Shaping an antibody Fv against a YciI family protein

The site on this YciI family protein from Roseobacteraceae mixes acidic and basic side chains with hydrophobic ones across strands, loops and helices. That poses a chemical problem: covering a greasy side chain is usually favorable, but covering its charged neighbor strips away water that something must replace.

The target sequence is: MKFVILFEDAPDADPDTRKTHMTRHLDFLERHSDKIEAAGPLSDTARLGRDGMWIVEADAEEDVDRLVQEDPFWPTGLRKSYAIIKWTQVYAAGSRLIAPS

The starting antibody Fv is: VH: QVQLVESGGGVVRPGRSLRLSCAASGFKLSYDNMNWVRQAPGKGLEWVALINKGGSKKYYRDSVKGRFTISRDDSKNTLYLQMNSLRTEDTAVYYCARLKDRLVYVKSPDDDSEVWGLGTTVTVSS VL: DIVMTQSPLSLSVTPGEPASISCRSSQSVLQLFGFSYLDWYLQKPGHSPQLLIYLASHRDSGVPDRFSGSGSGTEYTLKISRVEAEDVGVYYCMQRGLDSDTFGQGTKLEIK

All structures and outcomes here come from computational prediction, and none has been confirmed by experiment. Binder residues are marked heavy or light and numbered sequentially along each chain. Each candidate is made from the reference, the best design so far, and compared with it. The starting design is the first reference.

Q: What happens with heavy D32E in CDR-H1 and heavy L103T in CDR-H3?

A: Predicted binding is reduced. One swap lengthens an acid, and the other trades a hydrophobic side chain for a smaller, polar one. Neither the starting design nor this candidate has a reliable placement on the target, so contacts cannot explain the loss. Both swaps are dropped.

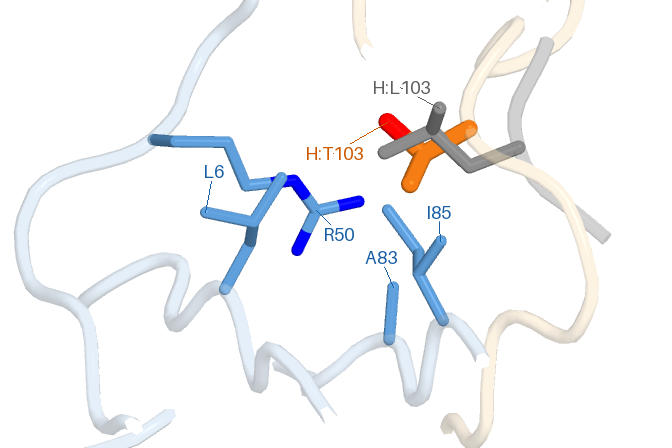
Heavy L103T is shown with the old side chain in gray, the new one in orange, and target L6, R50, A83 and I85 in blue. In every panel, a dashed line is a polar contact in that particular model; the description keeps to bonds found in a majority of the models.

Q: How does the Fv fare with heavy S108E in CDR-H3 and light Y37V in CDR-L1?

A: It is predicted to bind more weakly, and the reference stays. The heavy loop gains a negative charge while the light loop loses an aromatic ring. With the pose uncertain, either could be responsible.

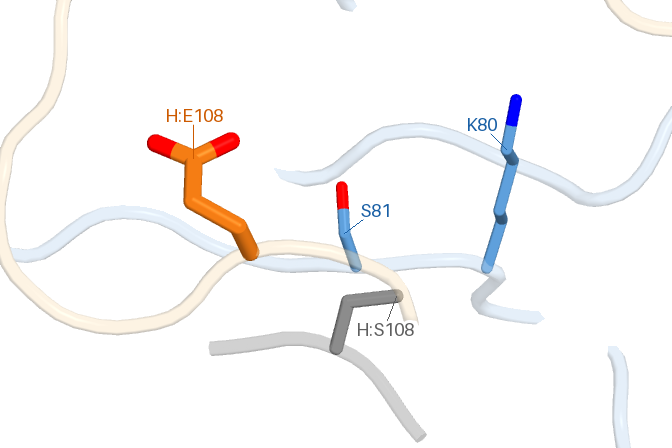
Heavy S108E is shown with target K80 and S81.

Q: What about heavy K53R in CDR-H2 with heavy K107W in CDR-H3?

A: The calculation disfavors the pair. Arginine keeps the positive charge but spreads it over a broader group, while tryptophan replaces a charge with a bulky ring. No dependable contacts show which matters, and both lysines are retained.

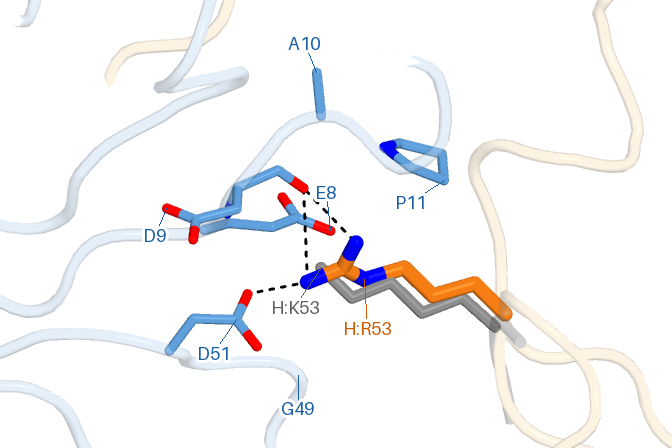
Heavy K53R appears among target E8, D9, A10, P11, G49 and D51.

Q: What follows from heavy D101P in CDR-H3 and light H58Y in CDR-L2?

A: Predicted binding is reduced, so neither is kept. Proline removes an acid and restricts the backbone, and tyrosine brings a larger ring than histidine. A change in loop shape is conceivable, but the modelled complex is too uncertain to show it.

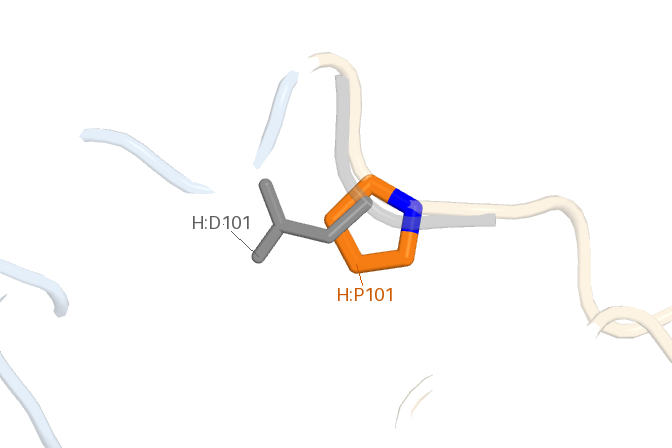
Heavy D101P is shown with the old binder laid onto the new pose and no target residue near enough to draw.

Q: Suppose heavy Y31V in CDR-H1 is combined with heavy R102P in CDR-H3?

A: This candidate is predicted to bind more weakly and is set aside. Two large side chains able to form hydrogen bonds become compact, nonpolar ones. Lost reach or a stiffer CDR-H3 might contribute, though there is no settled pose to check against.

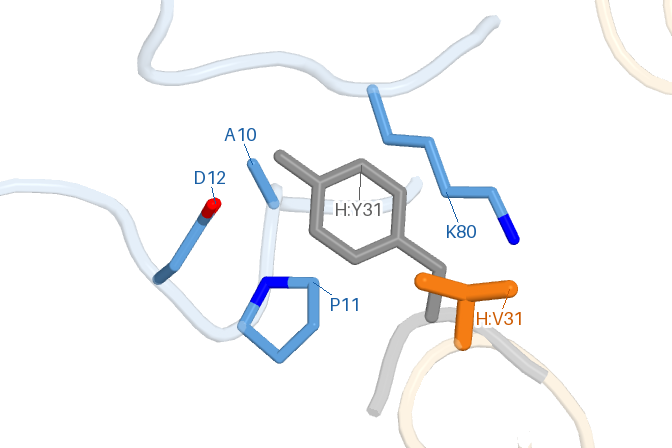
Heavy Y31V is drawn with target A10, P11, D12 and K80.

Q: How do heavy Y31F and heavy S108N compare with the reference?

A: They are disfavored by the calculation and discarded. Phenylalanine keeps the CDR-H1 ring and loses only its hydroxyl, while asparagine keeps the CDR-H3 position polar. Even conservative swaps can carry a cost, here without a clear structural cause.

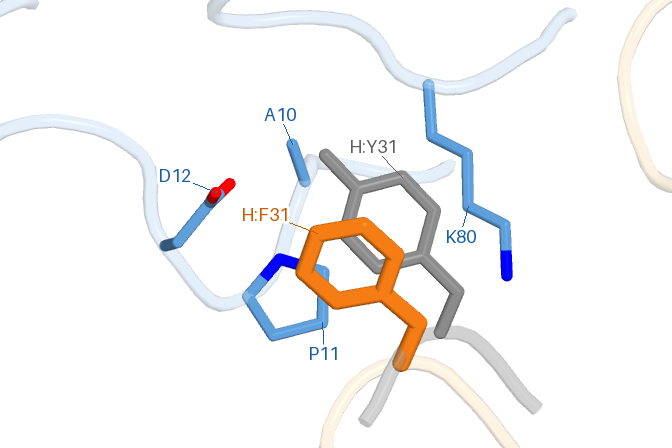
Heavy Y31F is drawn with target A10, P11, D12 and K80.

Q: What is the effect of heavy R102L in CDR-H3 with light F33L in CDR-L1?

A: Predicted binding is reduced, and the reference stands. Leucine replaces a positive charge in one loop and a flat ring in the other. The binding geometry is unresolved, and the result is no verdict on either swap alone.

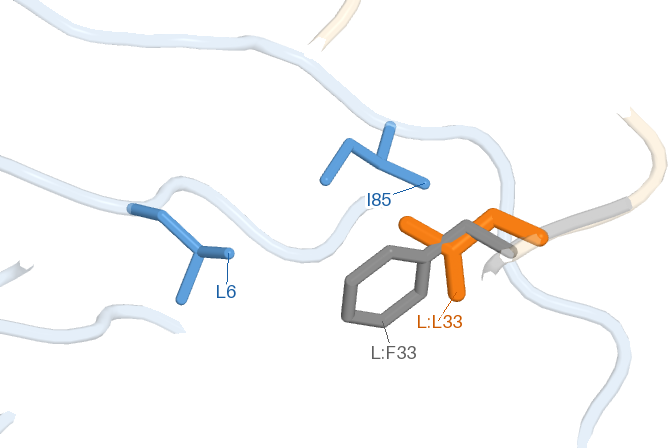
Light F33L is shown beside target L6 and I85.

Q: What comes of heavy N35W in CDR-H1 and heavy Y59M in CDR-H2?

A: The Fv is predicted to bind more weakly, so both are left behind. A small amide becomes the largest aromatic side chain, and a tyrosine becomes a flexible thioether. Crowding at heavy position 35 is plausible but remains a guess without a trustworthy pose.

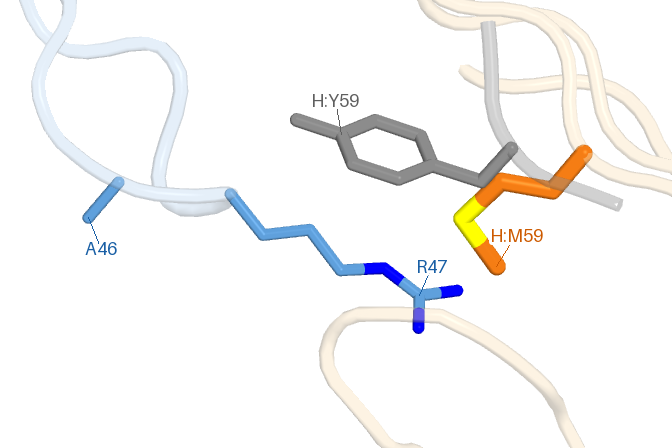
Heavy Y59M is shown with target A46 and R47.

Q: What if CDR-L3 takes both light R96I and light L98I?

A: Predicted binding is essentially unchanged, and the reference is retained. The first swap exchanges a charge for a branched hydrocarbon, and the second only moves a branch point. This hints that the arginine is dispensable, although the Fv still has no well-defined position on the target.

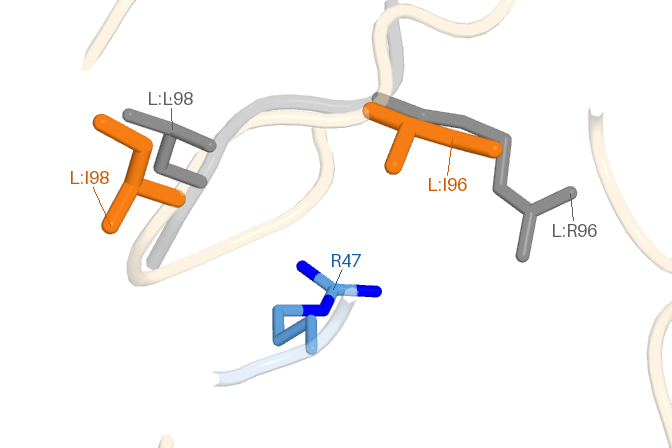
Light R96I and light L98I appear with target R47.

Q: How does heavy S108D in CDR-H3 do alongside light D101S in CDR-L3?

A: The calculation disfavors this candidate, and it is dropped. In effect, an acid moves from the light chain to the heavy chain. Net charge is preserved, which suggests that the location of these side chains matters, though no reliable contacts say why.

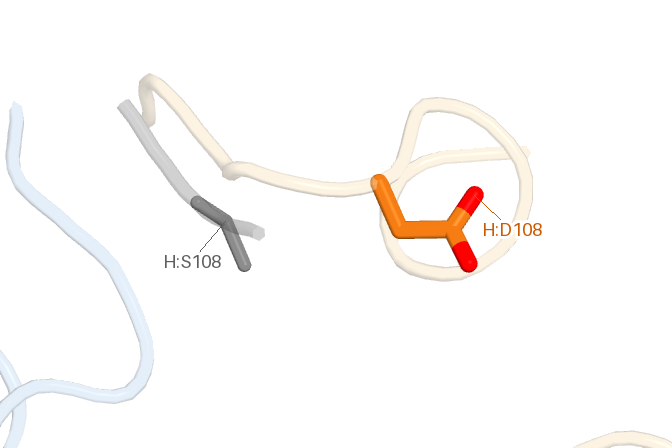
Heavy S108D is shown with the old binder overlaid on the new pose and no target residue within drawing range.

Q: What results from heavy Y31M, light Y37L and light R96Q together?

A: Predicted binding is reduced, and none is carried forward. CDR-H1 and CDR-L1 each lose a tyrosine, and CDR-L3 trades a charge for a neutral amide. Every candidate replacing either tyrosine has lost ground, so they may be useful, but accompanying swaps and uncertain poses leave that open.

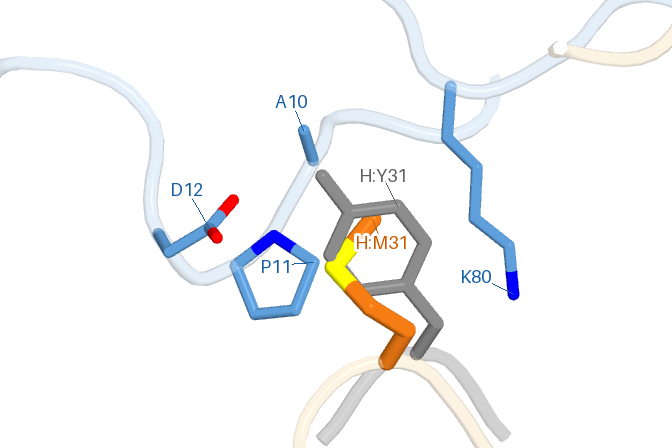
Heavy Y31M appears with target A10, P11, D12 and K80.

Q: What happens when heavy N33S, K53V and L103G alter all three heavy CDRs?

A: The candidate is predicted to bind more weakly, leaving the reference in place. All three side chains shrink, a positive charge disappears, and glycine loosens the backbone. There may be less surface to offer the target, but the pose is too doubtful to tell.

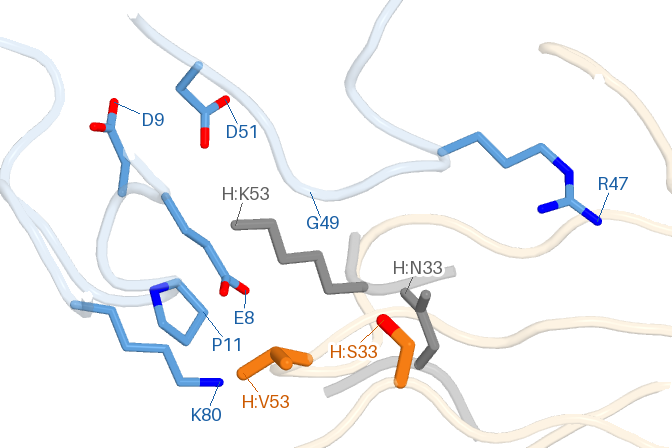
Heavy K53V and N33S are shown with target residues including E8, D9, R47, G49 and D51.

Q: And heavy L103Q, V106Y and P109E, all within CDR-H3?

A: These are disfavored by the calculation and not kept. The loop becomes more polar, gains a ring and loses a rigid proline. Threonine, glycine and glutamine at heavy position 103 have all appeared in losing candidates, which fits a preference for leucine, although no firm contacts explain this result.

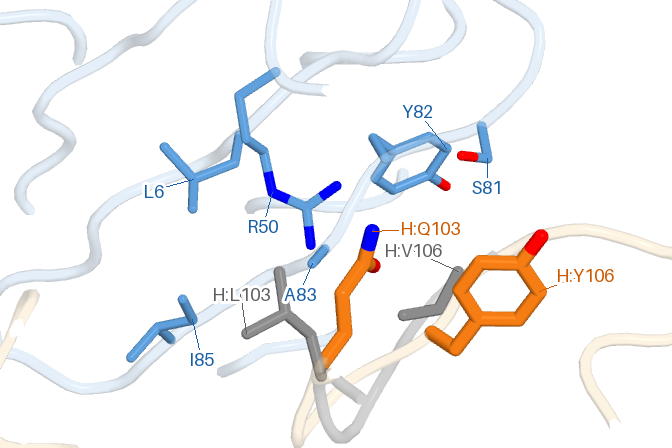
Heavy L103Q and V106Y are drawn with target L6, R50, S81, Y82, A83 and I85.

Q: Where does heavy Y59F in CDR-H2 with light D101S in CDR-L3 land?

A: Predicted binding is reduced, and the reference holds. The swaps remove a hydroxyl and a carboxylate. Both candidates containing light D101S are disfavored, so that acid may be valuable, but neither isolates it or settles into a clear pose.

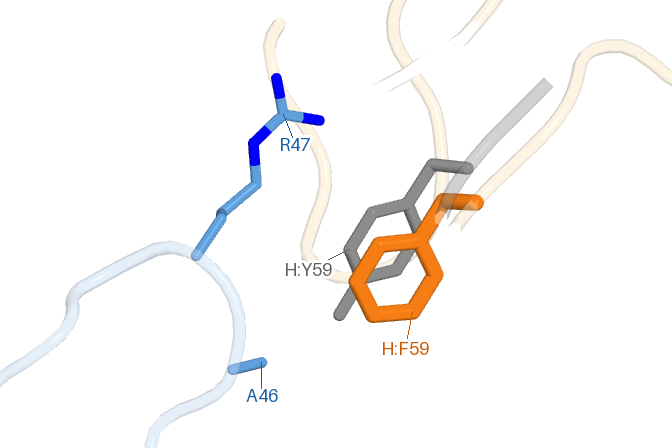
Heavy Y59F is shown with target A46 and R47.

Q: What about heavy Y105N in CDR-H3 with light R96W in CDR-L3?

A: Predicted binding is greatly improved, and this candidate becomes the reference. The Fv now has a well-defined pose. Heavy N105 hydrogen bonds to target E61 on a helix and to the backbone of target I84 on a strand, resting against both residues. Its own backbone also pairs with that of I84. Light W96 lies against R47 and L48 in a target loop.

A short amide probably fits beside the strand more readily than a tyrosine ring. Tryptophan offers a broad face to target R47, where an arginine would bring a like charge. The swaps arrive together, so neither can take the credit alone.

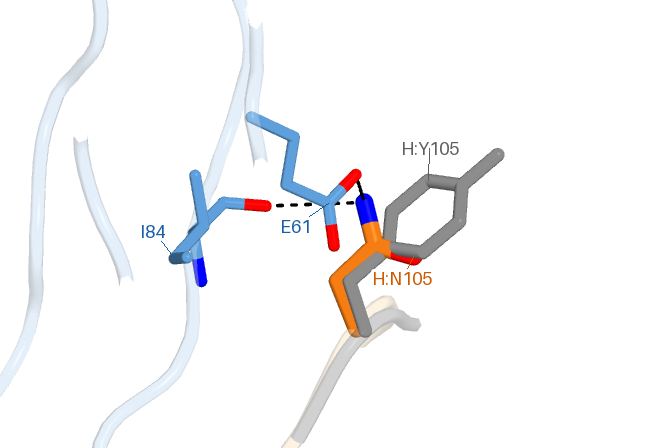
Heavy Y105N is shown with target E61 and I84.

Q: How do heavy N35D in CDR-H1, heavy D101E in CDR-H3 and light F33L in CDR-L1 fare?

A: The candidate is predicted to bind more tightly, and all three swaps enter the reference. At heavy position 35, a hydrogen bond to target R47 becomes a salt bridge with almost no change in size. Heavy E101, like the aspartate before it, forms a salt bridge with target R50 while sitting near the like charge of target E8.

Light L33 only grazes target L6 and I85, against which the phenylalanine was packed. Contact is also lost between heavy Y31 and target A10, and between light L98 and target L48. The new charge pair plausibly outweighs these losses, though its effect is not isolated.

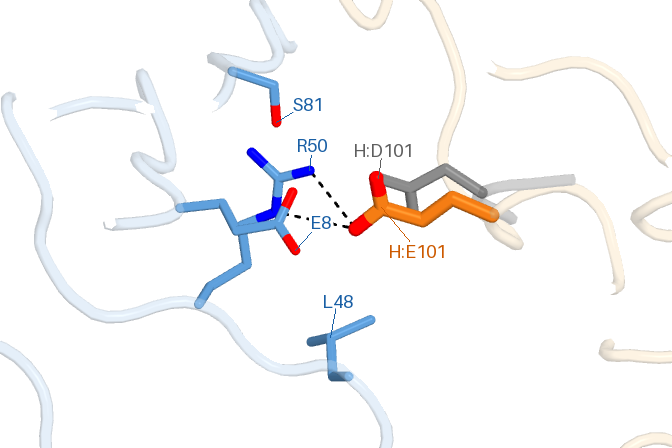
Heavy D101E appears with target E8, L48, R50 and S81.

Q: What follows from heavy L99E and heavy D110Y, both in CDR-H3?

A: The calculation favors them, and they join the reference. Heavy L99 hardly reaches target R47, whereas E99 forms a salt bridge with it. Heavy D110 has no consistent partner on the target, whereas Y110 leans on target K80. Elsewhere, heavy Y31 regains target A10, heavy S108 settles against target S81, and the backbone of light S100 hydrogen bonds to target R47.

Arginine can engage several oxygen atoms at once, and the hydrocarbon stem of lysine suits an aromatic ring, so either swap could account for the gain.

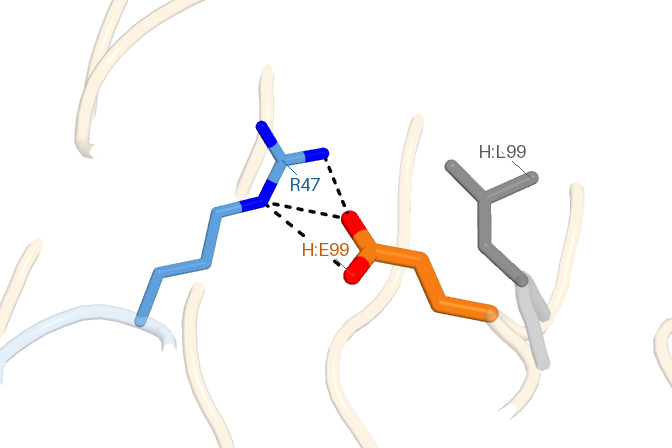
Heavy L99E is shown with target R47.

Q: What is the effect of heavy K28Y in CDR-H1, heavy N105Y in CDR-H3 and light W96Q in CDR-L3?

A: Predicted binding is reduced, and the reference stays. Heavy K28 forms a salt bridge with target D12, but Y28 finds no lasting contact. Heavy Y105 keeps the backbone pairing with target I84 but loses the asparagine's packing there and its hydrogen bonds to target E61 and the I84 backbone. Light Q96 still rests on target R47 but no longer on L48.

Light L32 and Y37 also lose target L48, and light S100 loses its bond to target R47. New packing of heavy K57 on target A46, heavy K107 on target D65 and light L33 on target I85 apparently does not compensate. Each swap removes something, so the cost cannot be assigned to just one.

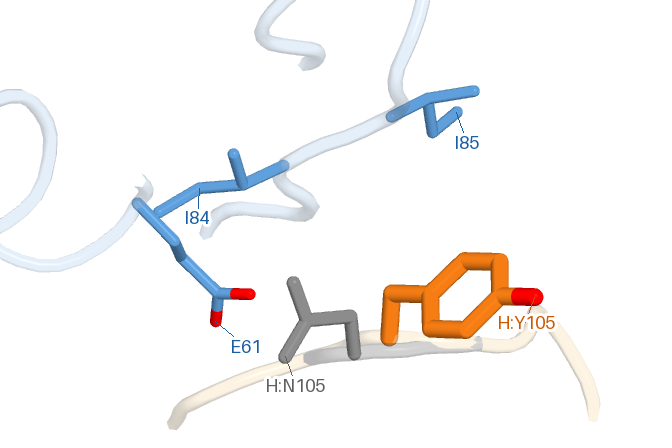
Heavy N105Y is drawn with target E61, I84 and I85.

The best design of the series carries heavy N35D, L99E, D101E, Y105N and D110Y with light F33L and R96W. It is predicted to bind far more tightly than the start, with a confidently modelled interface.

Its sequence is: VH: QVQLVESGGGVVRPGRSLRLSCAASGFKLSYDNMDWVRQAPGKGLEWVALINKGGSKKYYRDSVKGRFTISRDDSKNTLYLQMNSLRTEDTAVYYCAREKERLVNVKSPYDDSEVWGLGTTVTVSS VL: DIVMTQSPLSLSVTPGEPASISCRSSQSVLQLLGFSYLDWYLQKPGHSPQLLIYLASHRDSGVPDRFSGSGSGTEYTLKISRVEAEDVGVYYCMQWGLDSDTFGQGTKLEIK

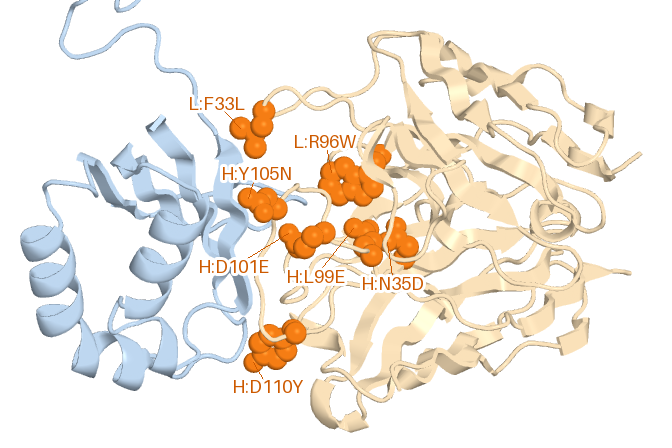
The whole final complex is shown with the target in pale blue, the binder in pale orange, and side chains that differ from the start as orange spheres.

The predictions favor a binder that surrounds target R47 with acids, at heavy D35, heavy E99 and light D101, supported by backbone hydrogen bonds from light G97 and S100. Beside these they favor broad nonpolar surfaces: light W96 covers target R47 and L48, and light L32 and Y37 also meet L48.

Along the target strand, the favored CDR-H3 pairs its backbone at heavy N105 and K107 with target I84 and Y82. It offers a small amide at heavy 105, a leucine at heavy 103 against target R50 and A83, and a proline at heavy 109 against target W74. Aromatic heavy Y31 and Y110 both meet target K80, with Y31 also covering target A10 through D12.

Elsewhere the favored pattern is matched charge. Heavy K28 pairs with target D12, heavy K53 with target E8 and D51, heavy K57 with target D44, and heavy K107 with target E61 and D65. Heavy D32 and E101 answer target K80 and R50.

Because swaps were always made in groups, the cautions are inferences. The predictions lean against replacing the lysines at heavy 28, 53 and 107, the tyrosines at heavy 31 and light 37, the leucine at heavy 103 or the acid at light 101. They also suggest avoiding larger polar residues in place of heavy S108, tyrosine at heavy 105 and glutamine at light 96.